# Greasy Helices, Acidic Loop: Fitting a Nanobody to an HPt Domain

Some protein surfaces ask a binder for two kinds of chemistry at once. The target here, an HPt domain-containing protein from the bacterium *Leucothrix*, presents helices lined with leucine, methionine and phenylalanine beside a short loop rich in acidic residues. The greasy part calls for side chains that fill space and exclude water, while the acidic part calls for positive charge. The binder is a nanobody, a single antibody domain that reaches its target through three loops: CDR1, CDR2 and CDR3.

Nothing below was measured at the bench: the structures are models, and each verdict on binding is a computational estimate drawn from how a structure prediction model judged the interface. Residues are numbered sequentially along each chain as shown.

Target sequence: MDDLLDTATFDGMKELLEDEFPSFLEMFFSENQDALDRIKTGLSDSNADEIRAAAHNLKSSTGYLGAMKLSELAKHMEEKAAAGDISGLDSVYTQAQTMLDTIKTQVS

Starting nanobody: DVQLQESGGGLVQAGGSLRLSCAASGSIDDLFMLGWWRQAPGKEREFVARIASLGFIRLADSVKGRFTISIDSAENTLALQMNRLKPEDTAVYYCFAYKGTEYWGQGTQVTVSS

Modelled complex:
């Protein structure tokens, strides 16, 4: 099973950011949770464009600490939503939320 | 694999200004951190400035108020604006990027005359 977080990338960012790393980590989770919340709202409202935009943000920001599996789920949601197809994305959203929660627990 | 190319170095008199640029292969917006380090003859390479994702910017104390780091997404470049230059700013300036691996440019010489 692949790790949810590339520890080499995570540790490298921690080293490079030094005393700013705790603030960076806090903002990382805040930004990613906001993106997930927007996806959830978009699913509830059947708003494919909002899902696409929020998934795009999630894809970009999750890479910064090496959350590549989560980034791939975000890419999948972005691509389907861009095609106007939100079928099955409730399940993908739930997987993404679980991954973010697990990562947060792992690094806290 | 990321390739970095610096430009904009040269000779300038004390009190003057220079703007360094660093072009990146691929999209600069995909990099996790970008920055500038410098090395004067006989000294260790030292930190100058960096900009990380989520808007985290830091400058070395010796350059705060004089140097500004920025990204130009349209030009796909990292910039270092250097104002009120001093002879002690004389060094080879290296562009730096991080995306799970460290990448370095070849360096550009900045010489500040008295």
């Amino acid at each position: 099973m692949d790790d949810l977080l590339d520890t080499a990338t995570f540790d490298g960012m921690k080293e490079l950011l030094e005393d700013e790393f705790p603030s960076f980590l806090e903002m990382f989770f805040s930004e990613n949770q906001d993106a997930l919340d927007r996806i959830k709202t978009g699913l509830s409202d059947s708003n494919a464009d909002e899902i696409r935009a929020a998934a795009h943000n999630l894809k970009s920001s999750t890479g910064y600490l090496g959350a590549m599996k989560l980034s791939e789920l975000a890419k999948h949601m972005e691509e389907k939503a861009a095609a106007g197809d939100i079928s099955g994305l409730d399940s993908v959203y739930t997987q993404a939320q679980t991954m973010l929660d697990t990562i947060k627990t792992q690094v806290s | 694999d990321v390739q970095l190319q610096e430009s904009g170095g040269g000779l300038v008199q004390a009190g003057g200004s220079l703007r360094l640029s660093c072009a990146a292969s691929g999209s600069i917006d995909d990099l996790f951190m970008l920055g500038w380090w410098r090395q004067a003859p006989g000294k260790e390479r030292e930190f100058v400035a960096r900009i990380a994702s989520l808007g985290f910017i830091r400058l070395a104390d010796s350059v705060k108020g004089r140097f500004t780091i920025s990204i130009d997404s349209a030009e796909n470049t990292l910039a270092l604006q250097m104002n009120r230059l001093k002879p002690e700013d004389t060094a080879v300036y290296y562009c730096f990027a991080y995306k799970g691996t460290e990448y370095w440019g070849q360096g550009t010489q900045v010489t500040v005359s008295s």

In the starting model, CDR2 lay over the target's Phe24 and Met27, with two arginines, Arg50 and Arg58, facing the acids Glu18, Asp19 and Glu20. CDR1 supplied Phe32 and Met33, and CDR3 supplied Phe96 and Tyr98. Each step below was compared with the baseline, meaning the best design up to that point.

## CDR2 over Phe24 and Met27

The first step put isoleucine in place of Leu54. This CDR2 leucine had packed against four target residues: Phe24, Met27, Phe28 and Tyr64. The replacement was predicted to bind far worse, so the baseline stayed as it was. Ile54 kept no steady contact with the target, although the binder's Arg50 gained a hydrogen bond to the backbone of Leu16. Leucine and isoleucine are equally greasy and equal in size, so the likely culprit is shape: isoleucine branches closer to the backbone.

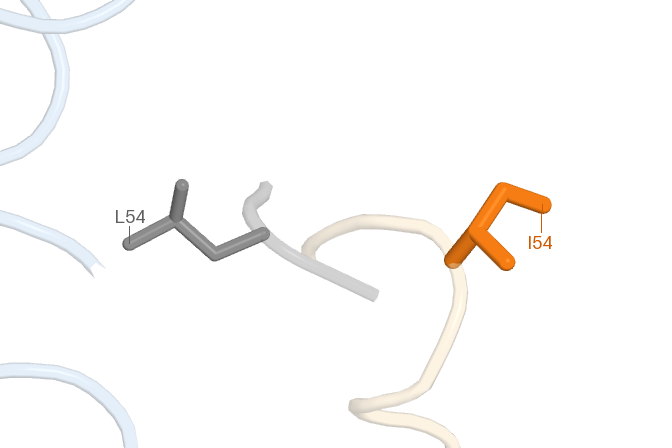
Isoleucine in place of Leu54, with the old side chain in gray and the new one in orange, the old binder being laid onto the new pose; target residues are blue where drawn, but none is close enough here. Dashes in these pictures mark polar contacts in a single prediction; the text goes by what most predictions agree on, which may be fewer bonds.

The next step placed tryptophan at position 56, also in CDR2. The baseline's Phe56 had rested on the target's Glu20, Ser23, Phe24 and Met27. Tryptophan was computed to be strongly unfavorable and was not kept. The model gave no dependable placement for the new side chain, so its contacts cannot be read. One possible reason is size, since tryptophan is bulkier than the phenylalanine it replaced.

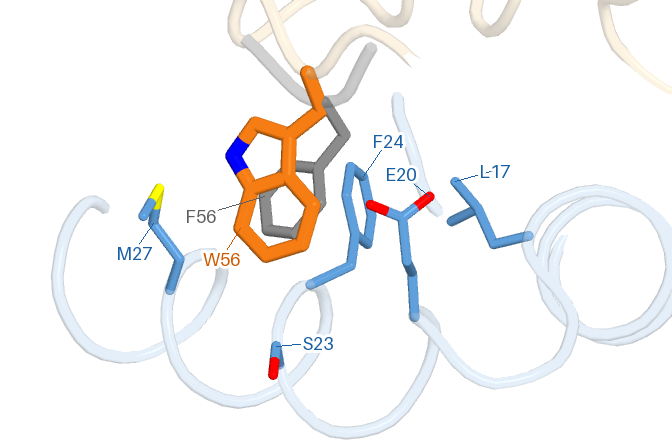
Tryptophan in place of Phe56, laid onto the earlier design's pose, with target residues Leu17, Glu20, Ser23, Phe24 and Met27.

## Met33 and Ser53, beside the aromatic contacts

In CDR1, glycine then replaced Met33, whose long, flexible side chain had packed against the target's Leu16 and Leu17. This was expected to reduce affinity sharply, and methionine stayed. Gly33 made only slight contact with Leu16. Its neighbors shifted: Arg50 formed a hydrogen bond to the backbone of Leu16 and packed against that residue, Phe56 reached Leu17, and Tyr98 lost its packing on Leu16. These gains apparently did not make up for the missing side chain, which had covered two greasy leucines.

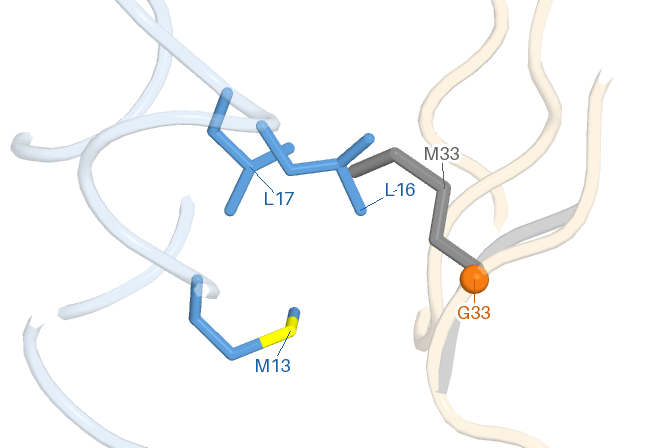
Glycine in place of Met33, near target residues Met13, Leu16 and Leu17.

Back in CDR2, asparagine was tried in place of Ser53, a small polar residue that had touched only the target's Tyr64. The replacement was predicted to bind worse, and the baseline was unchanged. Asn53 still packed against Tyr64, but Tyr98, over in CDR3, lost its hydrogen bond to the backbone of Thr9. Asparagine added polar bulk without a new contact of its own, which may be part of the reason; the contacts alone do not settle it.

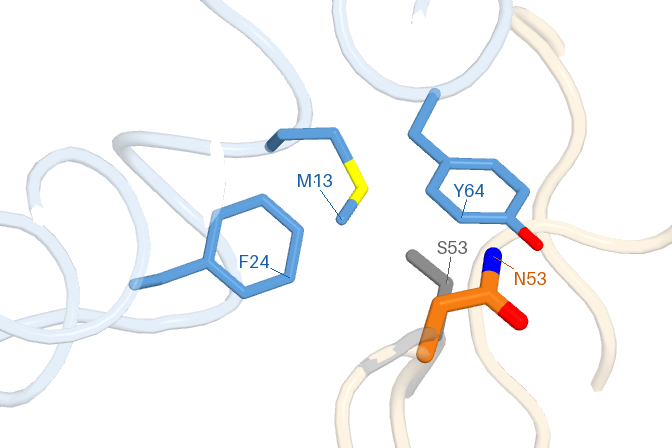
Asparagine in place of Ser53, near target residues Met13, Phe24 and Tyr64.

## CDR3 and CDR1 around Met13

The next replacement was leucine for Tyr98 in CDR3. The tyrosine had packed against the target's Gly12, Met13 and Leu16, and had formed hydrogen bonds to the backbone of Ala8 and Thr9. Leucine was computed to be highly unfavorable, so Tyr98 remained. The model offered no reliable position for the new side chain. Leucine lacks both the aromatic ring and the hydroxyl of tyrosine, and this step alone could not say which of the two mattered.

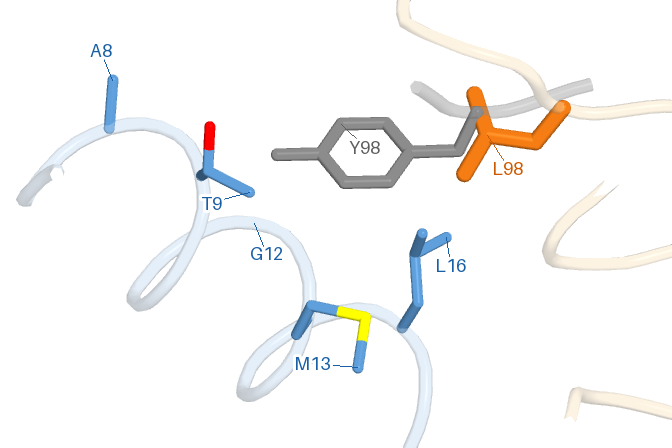
Leucine in place of Tyr98, near target residues Ala8, Thr9, Gly12, Met13 and Leu16.

Phe32 in CDR1 sat close by, packed against the target's Thr9, Met13, Gly63 and Tyr64. Valine was put in its place. A large loss of affinity was expected, and phenylalanine was retained. Val32 held on to Met13 and Tyr64 but no longer reached Thr9 or Gly63. Elsewhere, Arg58 lost its salt bridge with Glu18, and Tyr98 lost its hydrogen bond to the backbone of Thr9. Valine is smaller and has no aromatic ring, so it probably covered too little of this surface.

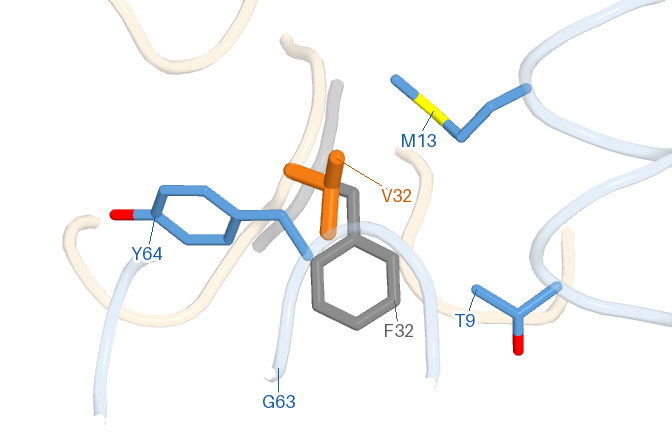
Valine in place of Phe32, near target residues Thr9, Met13, Gly63 and Tyr64.

Gly100, in CDR3, had only grazed the target's Thr9. Isoleucine was introduced there, and the model predicted far worse binding; the glycine stayed. Ile100 did no more than graze Thr9 itself, yet the surroundings moved. Phe32 left Thr9 and Gly63 for Leu17 and Phe24, and Leu54 lost its contact with Tyr64. The added bulk may have pushed these neighbors out of place.

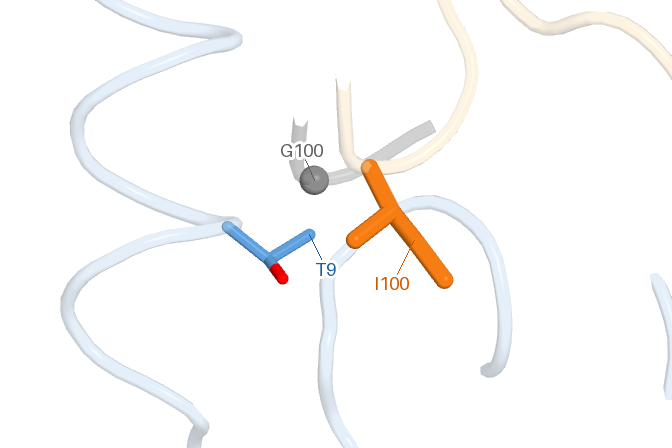
Isoleucine in place of Gly100, near target residue Thr9.

## CDR2 beside Glu20 and Tyr64

Position 56 came up once more, this time with arginine in place of Phe56 and its contacts to Glu20, Ser23, Phe24 and Met27. The replacement was computed to be strongly unfavorable and was dropped. As with tryptophan, no trustworthy placement emerged. Arginine's positive charge could in principle suit Glu20, but it would be poorly matched to Phe24 and Met27, which offer a greasy surface.

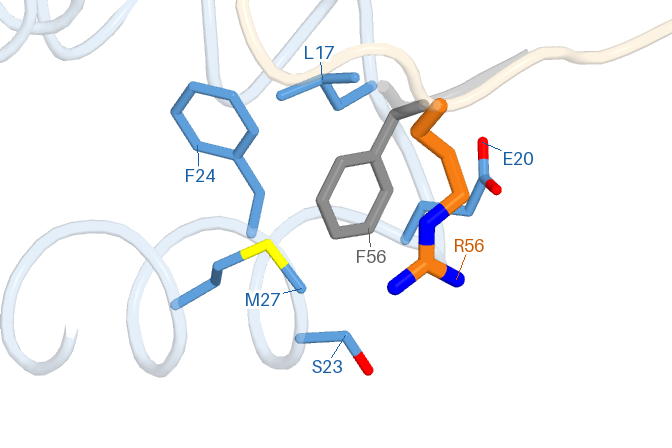
Arginine in place of Phe56, laid onto the earlier design's pose, with target residues Leu17, Glu20, Ser23, Phe24 and Met27.

Valine then took the place of Ser53, the residue whose only contact was Tyr64. This was expected to enhance affinity by a wide margin, and the valine was carried forward into a new baseline. Val53 kept the packing on Tyr64 and added Phe24. A greasy side chain between two aromatic residues seems a better match than serine's small polar one, or than the asparagine tried earlier.

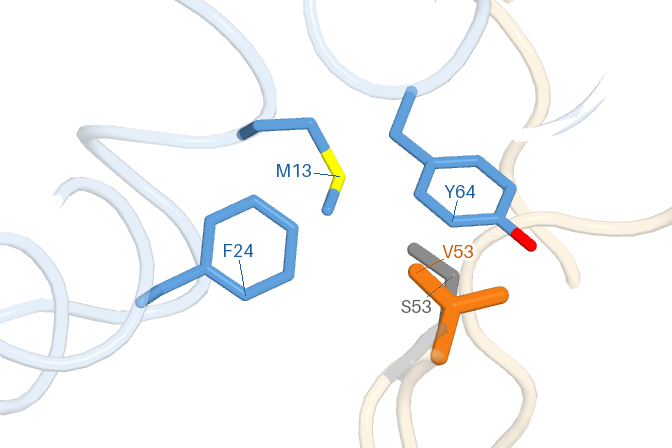
Valine in place of Ser53, near target residues Met13, Phe24 and Tyr64.

## Phe32 and Arg50, from helix to acidic loop

With Val53 in place, proline was substituted for Phe32, which still packed against Thr9, Met13, Gly63 and Tyr64. The outcome was computed to be very unfavorable, and the baseline held. Pro32 touched only Met13 and Tyr64. The backbone of the binder's Asp29 gained a hydrogen bond to Tyr64, and Arg50 gained one to the backbone of Leu16, but Leu54 lost Tyr64 and Tyr98 lost its bond to the backbone of Thr9. Like valine, proline is smaller than phenylalanine and has no aromatic ring, a likely reason for the poorer coverage.

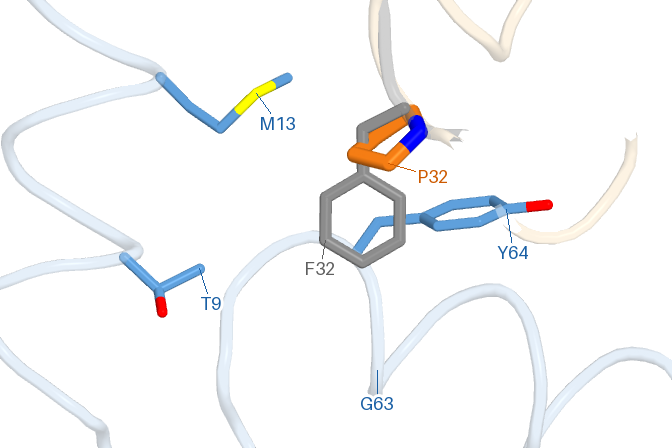
Proline in place of Phe32, near target residues Thr9, Met13, Gly63 and Tyr64.

Glycine next replaced Arg50 in CDR2. That arginine had formed a salt bridge with Glu20, packed against Leu17 and made a hydrogen bond to Leu17's backbone. Without it, the design was predicted to bind worse, so Arg50 was kept. Gly50 had no steady contact. Arg58 partly moved over, packing on Leu17 and Glu18 and bonding to the backbone of Leu16, but it gave up its salt bridge with Asp19 and its packing on Glu20; Phe56 lost Glu20 too. The simplest explanation is the loss of a positive charge opposite an acidic residue.

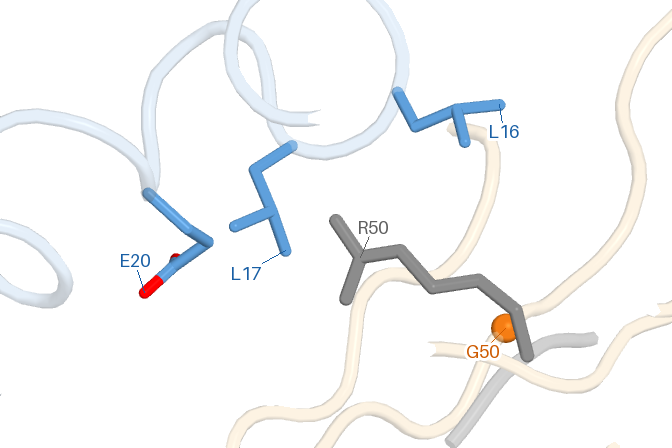
Glycine in place of Arg50, near target residues Leu16, Leu17 and Glu20.

Leucine was then tried in place of Phe32, with the same four target contacts at stake. Affinity was expected to fall, though less drastically than with valine or proline, and the baseline did not change. Leu32 packed against Met13 and Tyr64 only, and Tyr98 again lost its hydrogen bond to the backbone of Thr9. Leucine is greasy and larger than valine, so the missing aromatic ring looks like the common thread.

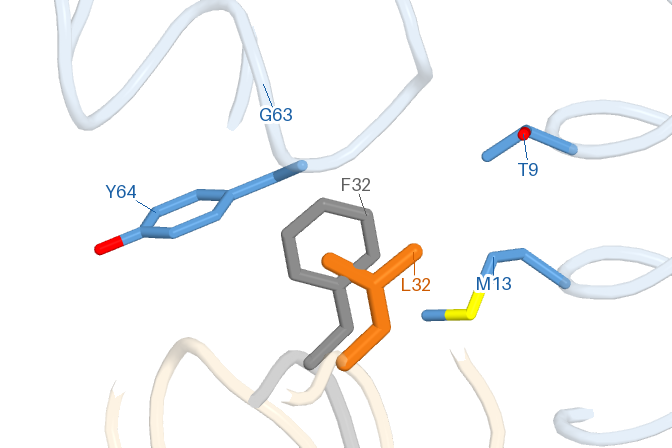
Leucine in place of Phe32, near target residues Thr9, Met13, Gly63 and Tyr64.

## CDR3 along Thr9 and Leu16

Leucine was also placed at position 100, where glycine had grazed Thr9. The replacement was computed to be unfavorable, and Gly100 stayed. Leu100 did pack against Thr9, but Phe96 lost its contact with Leu16, and Tyr98 lost its hydrogen bonds to the backbone of both Ala8 and Thr9. As with isoleucine, extra bulk here seems to have cost more nearby than it gained.

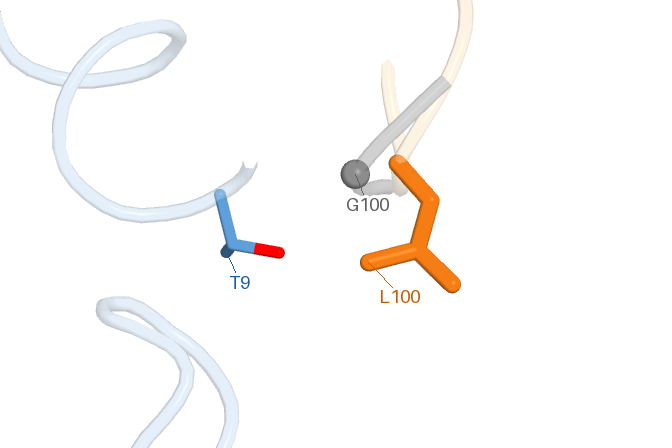
Leucine in place of Gly100, near target residue Thr9.

Phenylalanine then replaced Tyr98, which had packed on Gly12, Met13 and Leu16 and bonded to the backbone of Ala8 and Thr9. The new design was predicted to bind better, and it became the baseline. Phe98 gave up both hydrogen bonds but kept all the packing and added Thr9. The two residues differ only by a hydroxyl, so removing that polar group probably suited this mostly greasy surface. It also suggests that leucine's trouble here came from losing the ring.

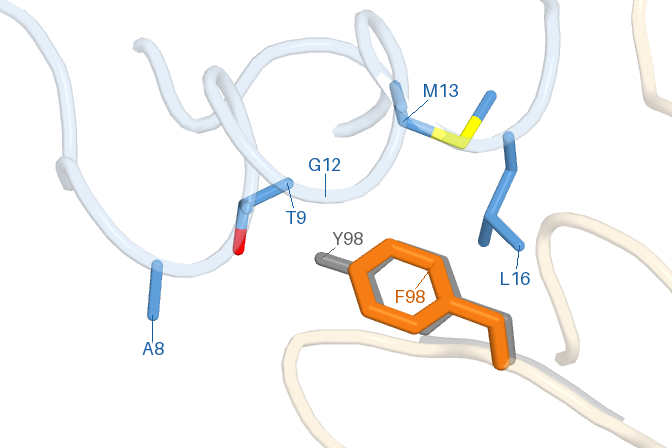
Phenylalanine in place of Tyr98, near target residues Ala8, Thr9, Gly12, Met13 and Leu16.

## The rim of CDR2 and the CDR1 aromatic

Leucine in place of Ile57 tested a CDR2 position that had only brushed against the target's Glu20. The effect was computed to be neutral, and the isoleucine was kept. Leu57 brushed Glu20 in the same way. Two greasy side chains of equal size, both at the margin, would be expected to behave alike.

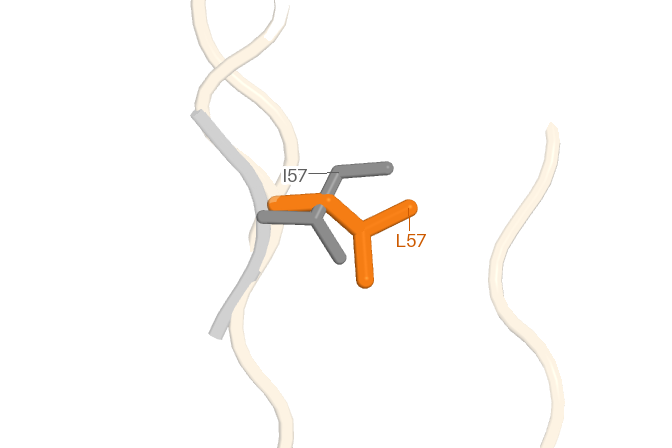
Leucine in place of Ile57, with no target residue close enough to be drawn.

Methionine was then put in place of Phe32, which still covered Thr9, Met13, Gly63 and Tyr64. It was predicted to bind worse, leaving the baseline intact. Met32 retained Thr9, Met13 and Tyr64 and lost only Gly63. Methionine is long and greasy but not aromatic, which again points to the ring.

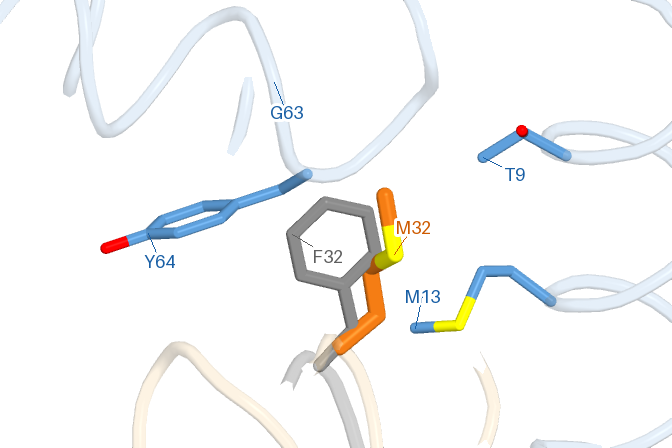
Methionine in place of Phe32, near target residues Thr9, Met13, Gly63 and Tyr64.

The best design overall therefore carried two replacements, valine for Ser53 and phenylalanine for Tyr98, and was predicted to bind far better than the start.

Final nanobody: DVQLQESGGGLVQAGGSLRLSCAASGSIDDLFMLGWWRQAPGKEREFVARIAVLGFIRLADSVKGRFTISIDSAENTLALQMNRLKPEDTAVYYCFAFKGTEYWGQGTQVTVSS

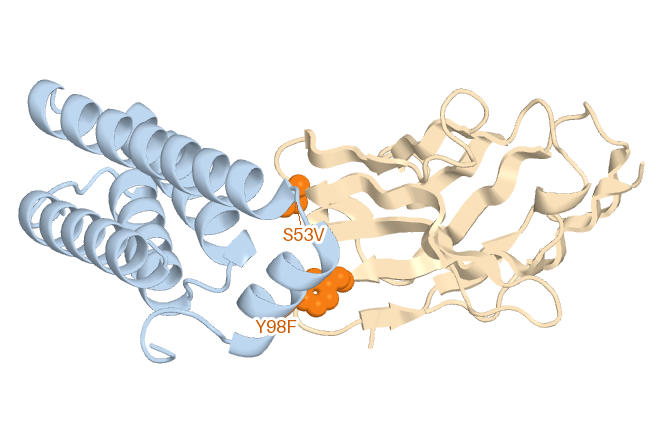
The whole final complex, with the target in pale blue, the binder in pale orange, and the changed side chains, Val53 and Phe98, as orange spheres.

## What this target wants from a binder

Over the target's greasy helices, the predictions favor well-fitted, nonpolar side chains. Position 32 wants phenylalanine: valine, proline, leucine and methionine all fell short, and all lost Gly63. Position 98 wants an aromatic ring, preferably without a hydroxyl. The hydrogen bonds that tyrosine made there proved dispensable in the model, so a lost bond is not by itself a sign of weaker predicted binding.

In CDR2, position 53 favors a small greasy residue that can touch both Phe24 and Tyr64, rather than a polar one. Position 54 wants leucine specifically, not its isomer isoleucine. Position 56 favors phenylalanine over either a larger aromatic or a charged residue, though the reasons are uncertain because neither alternative was placed reliably. Position 33 needs a real side chain, and methionine served well against Leu16 and Leu17.

Facing the acidic loop, positive charge is favored. Replacing Arg50 was predicted to hurt; Arg58, which bridged Glu18, Asp19 and Glu20, was never replaced, so its value is inferred from its contacts alone. The same caution applies to Phe96 on Leu16.

Finally, the predictions advise against bulk at position 100, where both branched replacements came with lost contacts nearby, and suggest little to gain from swapping isoleucine for leucine at position 57.